# Editing a minibinder against an archaeal sulfite reductase

The target is sulfite reductase from Archaea: MVPVNTRIIDVFEETNDVKSFLLENNLDEDPLPGQFYEIYVRGAGEIPISIASWRDGLLFSVKRVGYVTERLHGMKKGDILGIRGPFGNGFPEHRRHTVLIAGGIGLPPARSYIEYWLSKGSRNMQLLYGARTPSDIVYRRILQEWSNYIDVHITVDKGDKEWKGNVGVVTTIFHRIKDRESDFIIIGPEIMMKFSVMELKKLGVSEDNIYLSMERKMKCGFGICGHCNIGRYYVCKDGPVFKYSLIKDIPEVFH

The starting minibinder is: MITQDDLYPIKEVFPDLELNKDMTKEEVKKVIKKAYDELDEEAKNDDSEDKHTLLAIMAQFLQ

This is the structural model for those sequences.
């Protein structure tokens, strides 16, 4: 699949190291929540980025973490990218009360789920969101808006003088979980996901109800390159969303 | 004394720490504090999301 030339409609600064890019949608297929695209930056390379929203174009929120993302952060409204997608299996369908557990840059893909199912009339969701510091909280205005419709809880690893909310890792707000029979979708750093799974199991949550987004291992989108393996699975083809009960015994799951 | 409920999450996250069920809570905190200080120093030169998440988890057990 060849990248499609795509114009940047707008750029938003979310935090000092996260920007949102609104791209024109020149692709035939709409995404599902939890899917990703390959974004090609000329002269720099191609990176997988989870979809955040697709109301007015394709929205991506990108943390500056390496060479390609640094080059992407230097781009402006009107500049041209290449994109391919959507790729991935997406998040599980919304069948029951669902708890989204998001850490750091895991909030943008969680947004795709929340926005989609709110638009379908569901209020049957919770968001438990952890950021490193208050200044690292992404989507502050949107988080406030969501709190009018669903149960939203936010914690930071380290507070500041102005922060009056919870301080601690995301598992410190798991007592806010309303229903242990929910589906649980966990998106964030691998160690946060590992710790979250351990705490959910301690609370009696079934491993069949726990879903992980293994986005850090995404590569080509077609399962051809072989760089995205978890045991016998290709993350870019069979994932990036996996039911924990199916992958729990694979050694490299949290590596 | 540390309970199984306290020790199990610590050992799962930090398998390389020398922890056992005979340790007092203060003895466990000393081991974690040493690991925290070492990782915190390492993170100053080689930063990552996982290191900050580990530091935050360690801080939780040190309180």
């Amino acid at each position: 699949m060849v990248p499609v030339n795509t114009r940047i409609i707008d750029v938003f600064e979310e935090t000092n190291d996260v920007k949102s890019f609104l791209l024109e949608n020149n692709l035939d297929e709409d995404p599902l929540p939890g899917q990703f695209y390959e974004i090609y930056v000329r002269g720099a390379g191609e990176i997988p980025i989870s979809i955040a929203s697709w109301r007015d174009g394709l929205l991506f929120s990108v943390k500056r973490v390496g060479y390609v993302t640094e080059r992407l952060h230097g781009m402006k409204k009107g500049d041209i990218l290449g994109i391919r997608g959507p790729f991935g299996n997406g998040f599980p369908e919304h069948r029951r009360h669902t708890v989204l557990i998001a850490g750091g840059i895991g909030l943008p893909p969680a947004r795709s789920y929340i926005e989609y199912w709110l638009s379908k009339g569901s209020r049957n969701m919770q968001l438990l969101y952890g950021a490193r510091t208050p200044s690292d909280i992404v989507y502050r205005r949107i988080l406030q808006e969501w709190s009018n419709y669903i149960d939203v809880h936010i914690t930071v690893d380290k507070g500041d003088k102005e922060w009056k909310g919870n301080v601690g890792v995301v598992t410190t707000i798991f007592h806010r979980i309303k229903d242990r029979e929910s589906d649980f979708i966990i998106i964030g750093p691998e160690i946060m996901m590992k710790f979250s799974v351990m705490e959910l199991k301690k609370l009696g949550v079934s491993e069949d109800n726990i879903y992980l987004s293994m986005e850090r291992k995404m590569k080509c989108g077609f399962g051809i390159c072989g760089h995205c393996n978890i045991g016998r699975y290709y993350v870019c083809k069979d994932g990036p969303v996996f039911k924990y009960s199916l992958i729990k015994d694979i050694p490299e799951v949290f590596h | 004394m540390i309970t199984q409920d306290d020790l199990y999450p610590i050992k799962e996250v930090f398998p390389d720490l020398e922890l056992n069920k005979d340790m007092t809570k203060e003895e466990v905190k000393k081991v974690i504090k040493k690991a925290y200080d070492e990782l915190d120093e390492e993170a100053k030169n080689d930063d990552s999301e996982d290191k900050h998440t580990l530091l935050a988890i360690m801080a939780q057990f040190l309180q």

All structures and all shifts in binding described here are computed predictions, and none has been checked by measurement.

## Helix 3 and the surface around target I191

Step 1 makes the binder edits D5E, E12P, T53K and A56Q. In helix 1, D5 grazes target K202, while E12 makes a backbone hydrogen bond with target K194 and rests on M198. In helix 3, T53 lies against target I191 and M192, and A56 against target D157. The variant ranks worse, so the start remains the working design. No reliable complex is predicted. Proline may disturb helix 1, or lysine may suit its nonpolar neighbors poorly.

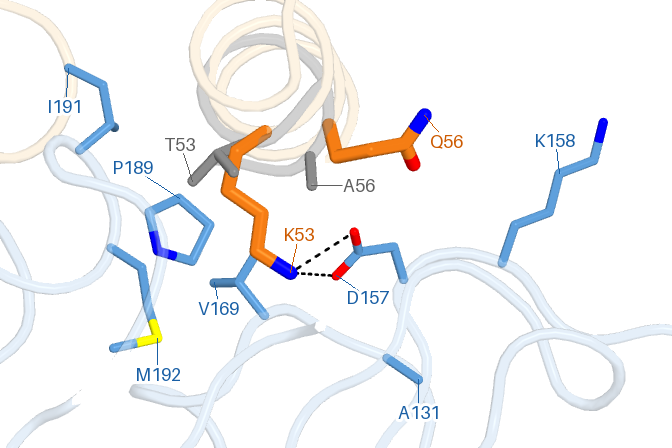
T53K and A56Q near target I191, M192 and D157, with old side chains gray, new ones orange and target residues blue. These views use one predicted model apiece and draw its polar contacts as dashes; only those that persist from model to model count as bonds in the text.

Step 2 combines D5L, D50E, L54F and A56E. Binder D50 forms a salt bridge with target R216 but sits near the like charge of E190. Binder L54 touches target I191, and positions 5 and 56 begin as before. The result is a predicted loss, with no dependable binding pose. Glutamate at 56 could repel target D157, although no edit is isolated.

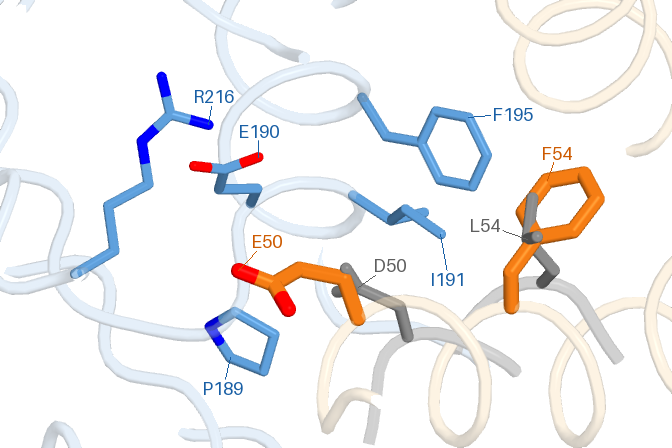
D50E and L54F beside target E190, I191 and R216.

Step 3 tries Q60M, replacing a glutamine that lies on target V169 and T172. The ranking hardly moves, and the edit is dropped. Methionine keeps target V169 and trades T172 for F195, while binder E49 gains a salt bridge to target R132. These exchanges apparently balance out.

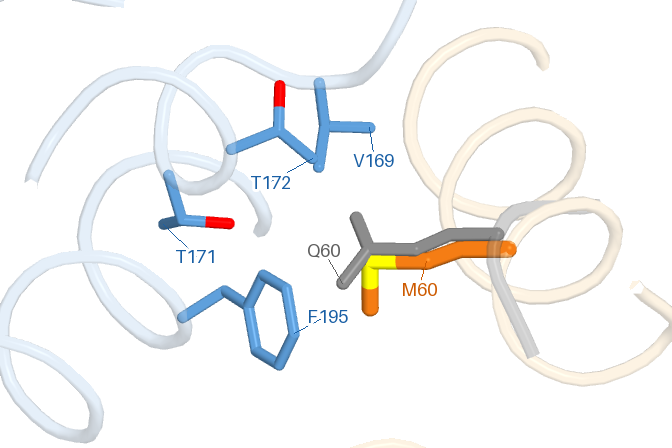
Q60M with target V169, T172 and F195.

Step 4 introduces E12M, V13W, D50I and H52W. Binder V13 touches target F195, and H52 both leans on and hydrogen-bonds to target R132. E12 and D50 have the partners already described. This combination ranks worse and cannot be placed confidently on the target. Isoleucine cannot keep the salt bridge to target R216, and the tryptophans may be too bulky.

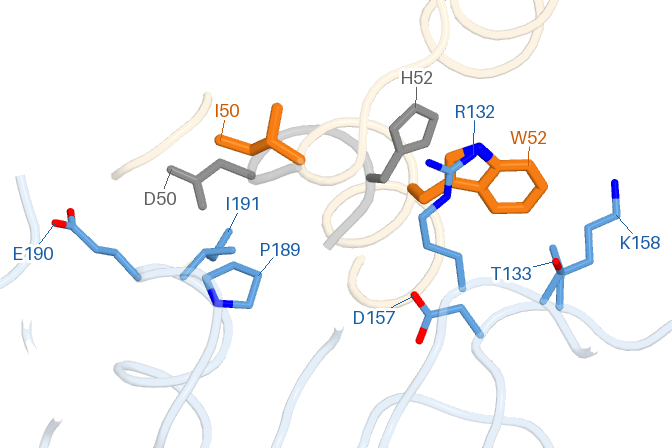
H52W and D50I near target R132, E190 and I191.

Step 5 makes T53I alone, at the threonine lying on target I191 and M192. It ranks level with the working design and is not kept. Isoleucine contacts target P189 and M192, and binder I57 reaches target V169. Replacing the hydroxyl with more hydrocarbon seems to offer little.

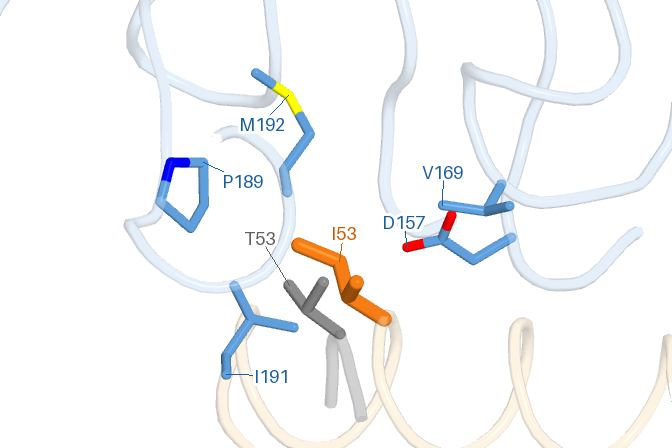
T53I among target P189, I191 and M192.

Step 6 replaces the same threonine through T53A. A large predicted gain follows, and this becomes the working design. Alanine touches only target P189, but binder I57 now meets target I191, and binder E49 contacts target G104 and hydrogen-bonds to the backbone of I105. Threonine and isoleucine both branch close to the backbone, so removing that bulk probably lets the helix settle better. Alanine also favors helix formation.

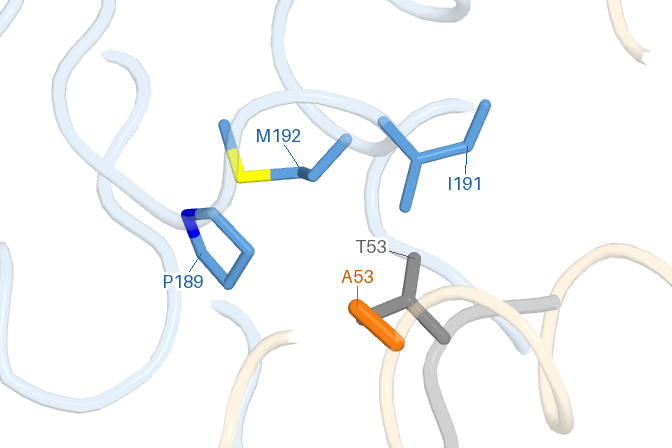
T53A facing target P189, I191 and M192.

## The charged patches at target R132 and K63

Step 7 adds P9R, D50K, H52W and I57W. Binder P9 only brushes target M198, D50 pairs with target R216, H52 bonds to target R132, and I57 rests on target I191 and F195. The variant ranks far worse, without a trustworthy pose. Lysine near target R216 and crowding by the tryptophans are both plausible causes.

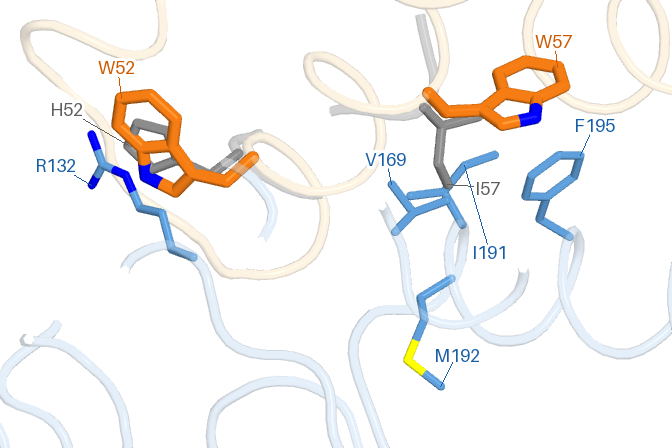
H52W and I57W, laid onto the earlier design's pose, near target R132, I191 and F195.

Step 8 tests E49D, shortening a glutamate that touches target K63, G104 and I105 and bonds to the I105 backbone. Predicted binding is essentially unchanged, so E49 stays. Aspartate gives up target G104 and I105 but forms a salt bridge with K63, which looks like an even trade.

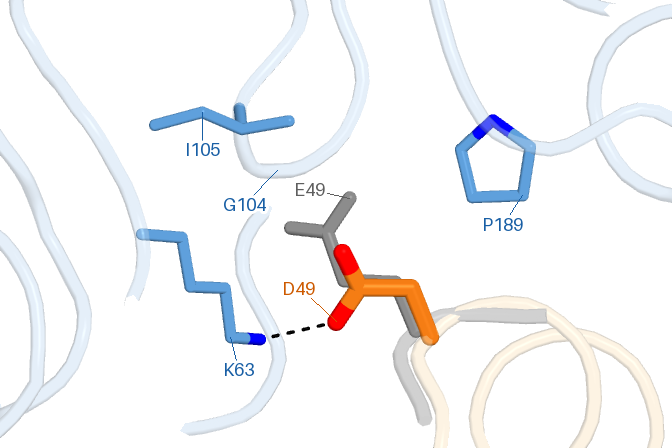
E49D beside target K63, G104 and I105.

Step 9 brings together V13W, D47W, H52Y and I57V. Binder V13 now touches target F195 and M198, and I57 lies on target I191 and F195. Target R132 receives a salt bridge from the binder's loop residue D47 and a hydrogen bond from H52. The predicted loss is large, and no convincing complex emerges. Disturbing both partners of target R132 while reshaping the nonpolar contacts may be too much.

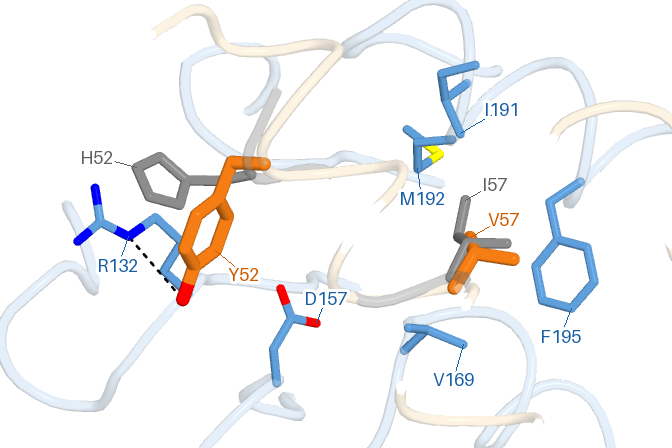
I57V and H52Y with target R132, I191 and F195.

## The face toward target F195 and its margin

Step 10 applies V13D, H52D, A53I and F61I. Binder V13 and F61 both touch target F195, H52 engages target R132, and A53 sits on target P189. The design ranks far worse, and its placement is uncertain. Aspartate at 13 would put a charge against a nonpolar patch, and isoleucine at 53 restores the branching whose removal seemed to help in step 6.

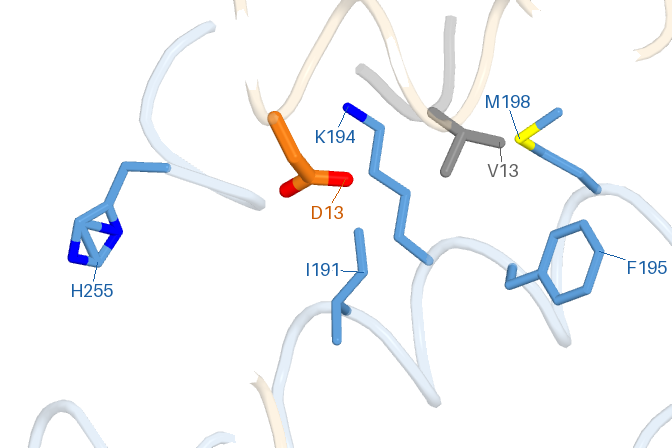
V13D, laid onto the earlier design's pose, near target F195 and M198.

Step 11 makes A59K at a helix 3 position with no lasting target contact. Neither a gain nor a loss is evident in the prediction, and alanine is retained. Lysine finds no steady partner either, probably because this position lies outside the binding face.

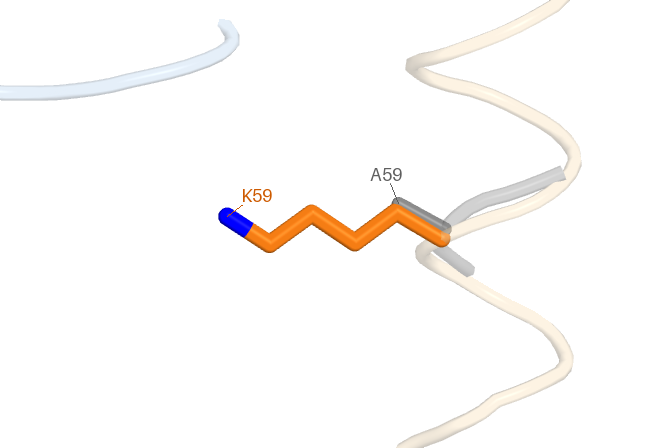
A59K, with no target residue close enough to be drawn.

## Target E190, I191 and the adjoining helix surface

Step 12 combines Y8L, V13L, E49D and D50N. Binder Y8 has no steady target partner, V13 touches target F195 and M198, E49 lies against target K63, G104 and I105, and D50 pairs with target R216. The variant ranks far better, and all four edits enter the working design.

Binder N50 rests on target I191 and hydrogen-bonds to the backbone of E190 and I191. Binder L13 keeps valine's partners, D49 pairs with target K63, and L8 still makes no regular contact. The salt bridges from binder positions 50 and 47 are lost. Because E49D alone is neutral, the new backbone bonds or a better fit by leucine are likelier explanations, but their contributions cannot be separated.

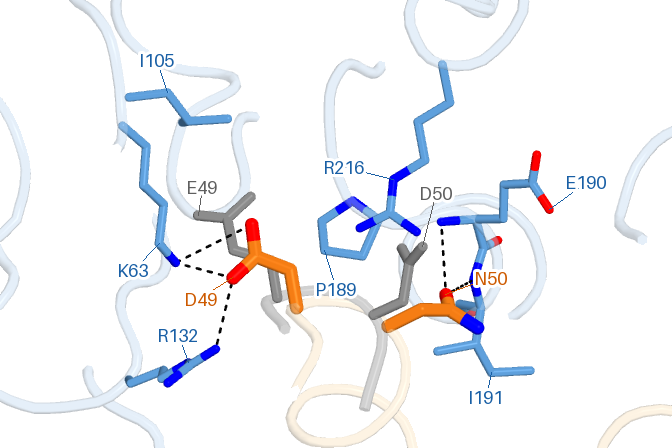
E49D and D50N among target K63, E190, I191 and R216.

Step 13 tries L13N, A53I, L54Q and I57P. All four original binder residues make nonpolar contacts: L13 with target F195 and M198, A53 with target P189, L54 with target I191, and I57 with target I191 and F195. A large predicted loss results, with no credible pose. The polar amides probably weaken the hydrophobic face, proline may kink helix 3, and position 53 again carries extra bulk.

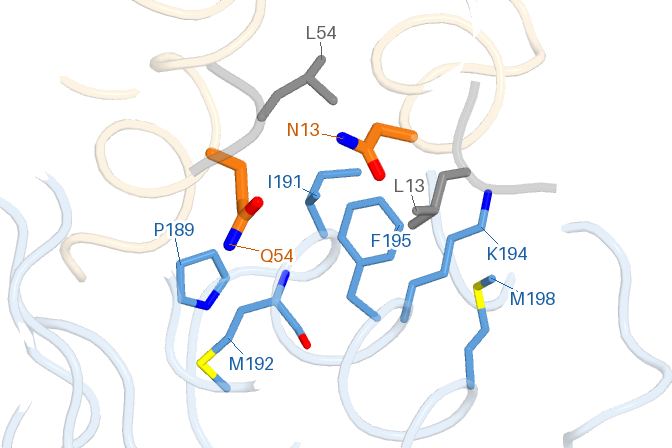
L13N and L54Q near target I191, F195 and M198.

Step 14 makes D5E, I10L, K30A and N50E. Binder D5 and I10 in helix 1 and K30 in helix 2 lack persistent target contacts, whereas N50 bonds to the backbone of target E190 and I191. This variant ranks better and becomes the working design.

Binder E50 keeps those backbone bonds and now lies against target P189 and E190, despite the latter's like charge. The other new residues still have no steady target partners. Glutamate's longer reach may help, or the other edits may improve the binder's own fold; the contacts do not settle this. E50 also appears in the losing combination of step 2, so it does not ensure a gain.

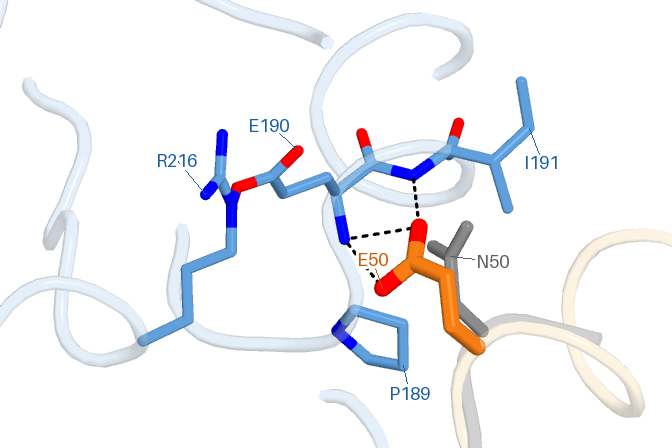
N50E beside target P189, E190 and I191.

Step 15 introduces E12Q, L13F, E50K and I57A. Binder E12 contacts target K194 and M198, L13 spans target I191, F195 and M198, E50 bonds to the target backbone, and I57 covers target I191 and F195. The result ranks far worse, and no pose is predicted with confidence. Lysine's side chain cannot accept hydrogen bonds as glutamate's does, alanine may leave a cavity, and phenylalanine may crowd the patch.

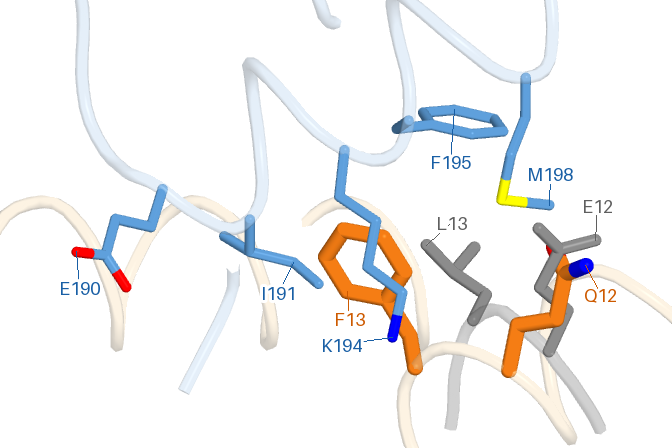
L13F and E12Q, laid onto the earlier design's pose, near target K194, F195 and M198.

## The interface as a whole

The best design comes from step 14 and ranks far better than the start, with a confidently predicted interface. Its net edits are D5E, Y8L, I10L, V13L, K30A, E49D, D50E and T53A.

Its sequence is: MITQEDLLPLKELFPDLELNKDMTKEEVKAVIKKAYDELDEEAKNDDSDEKHALLAIMAQFLQ

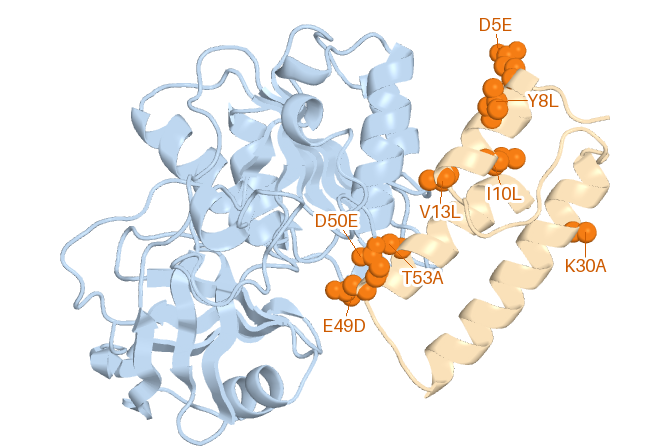
The final complex, with the target pale blue, the binder pale orange and side chains that differ from the start as orange spheres.

The predictions favor a hydrophobic binder face, formed by L13, L54, I57 and F61, over target I191, F195 and M198. Beside it they favor a small residue at binder position 53, against target P189. Alanine there is the only edit that gives a predicted gain when tested alone.

Around this core, the favored designs place asparagine or glutamate at binder position 50 to bond with the backbone of target E190 and I191. Either acidic residue serves at binder position 49, near target K63. These designs also retain binder H52 against target R132, E12 against target K194 and M198, A56 against target D157, and Q60 against target V169.

The predictions disfavor combinations that put proline into the contacting helices, tryptophan or polar residues into the hydrophobic face, lysine at position 50, or larger side chains at 53. Since every predicted loss involves several edits, these are patterns to avoid rather than verdicts on single residues.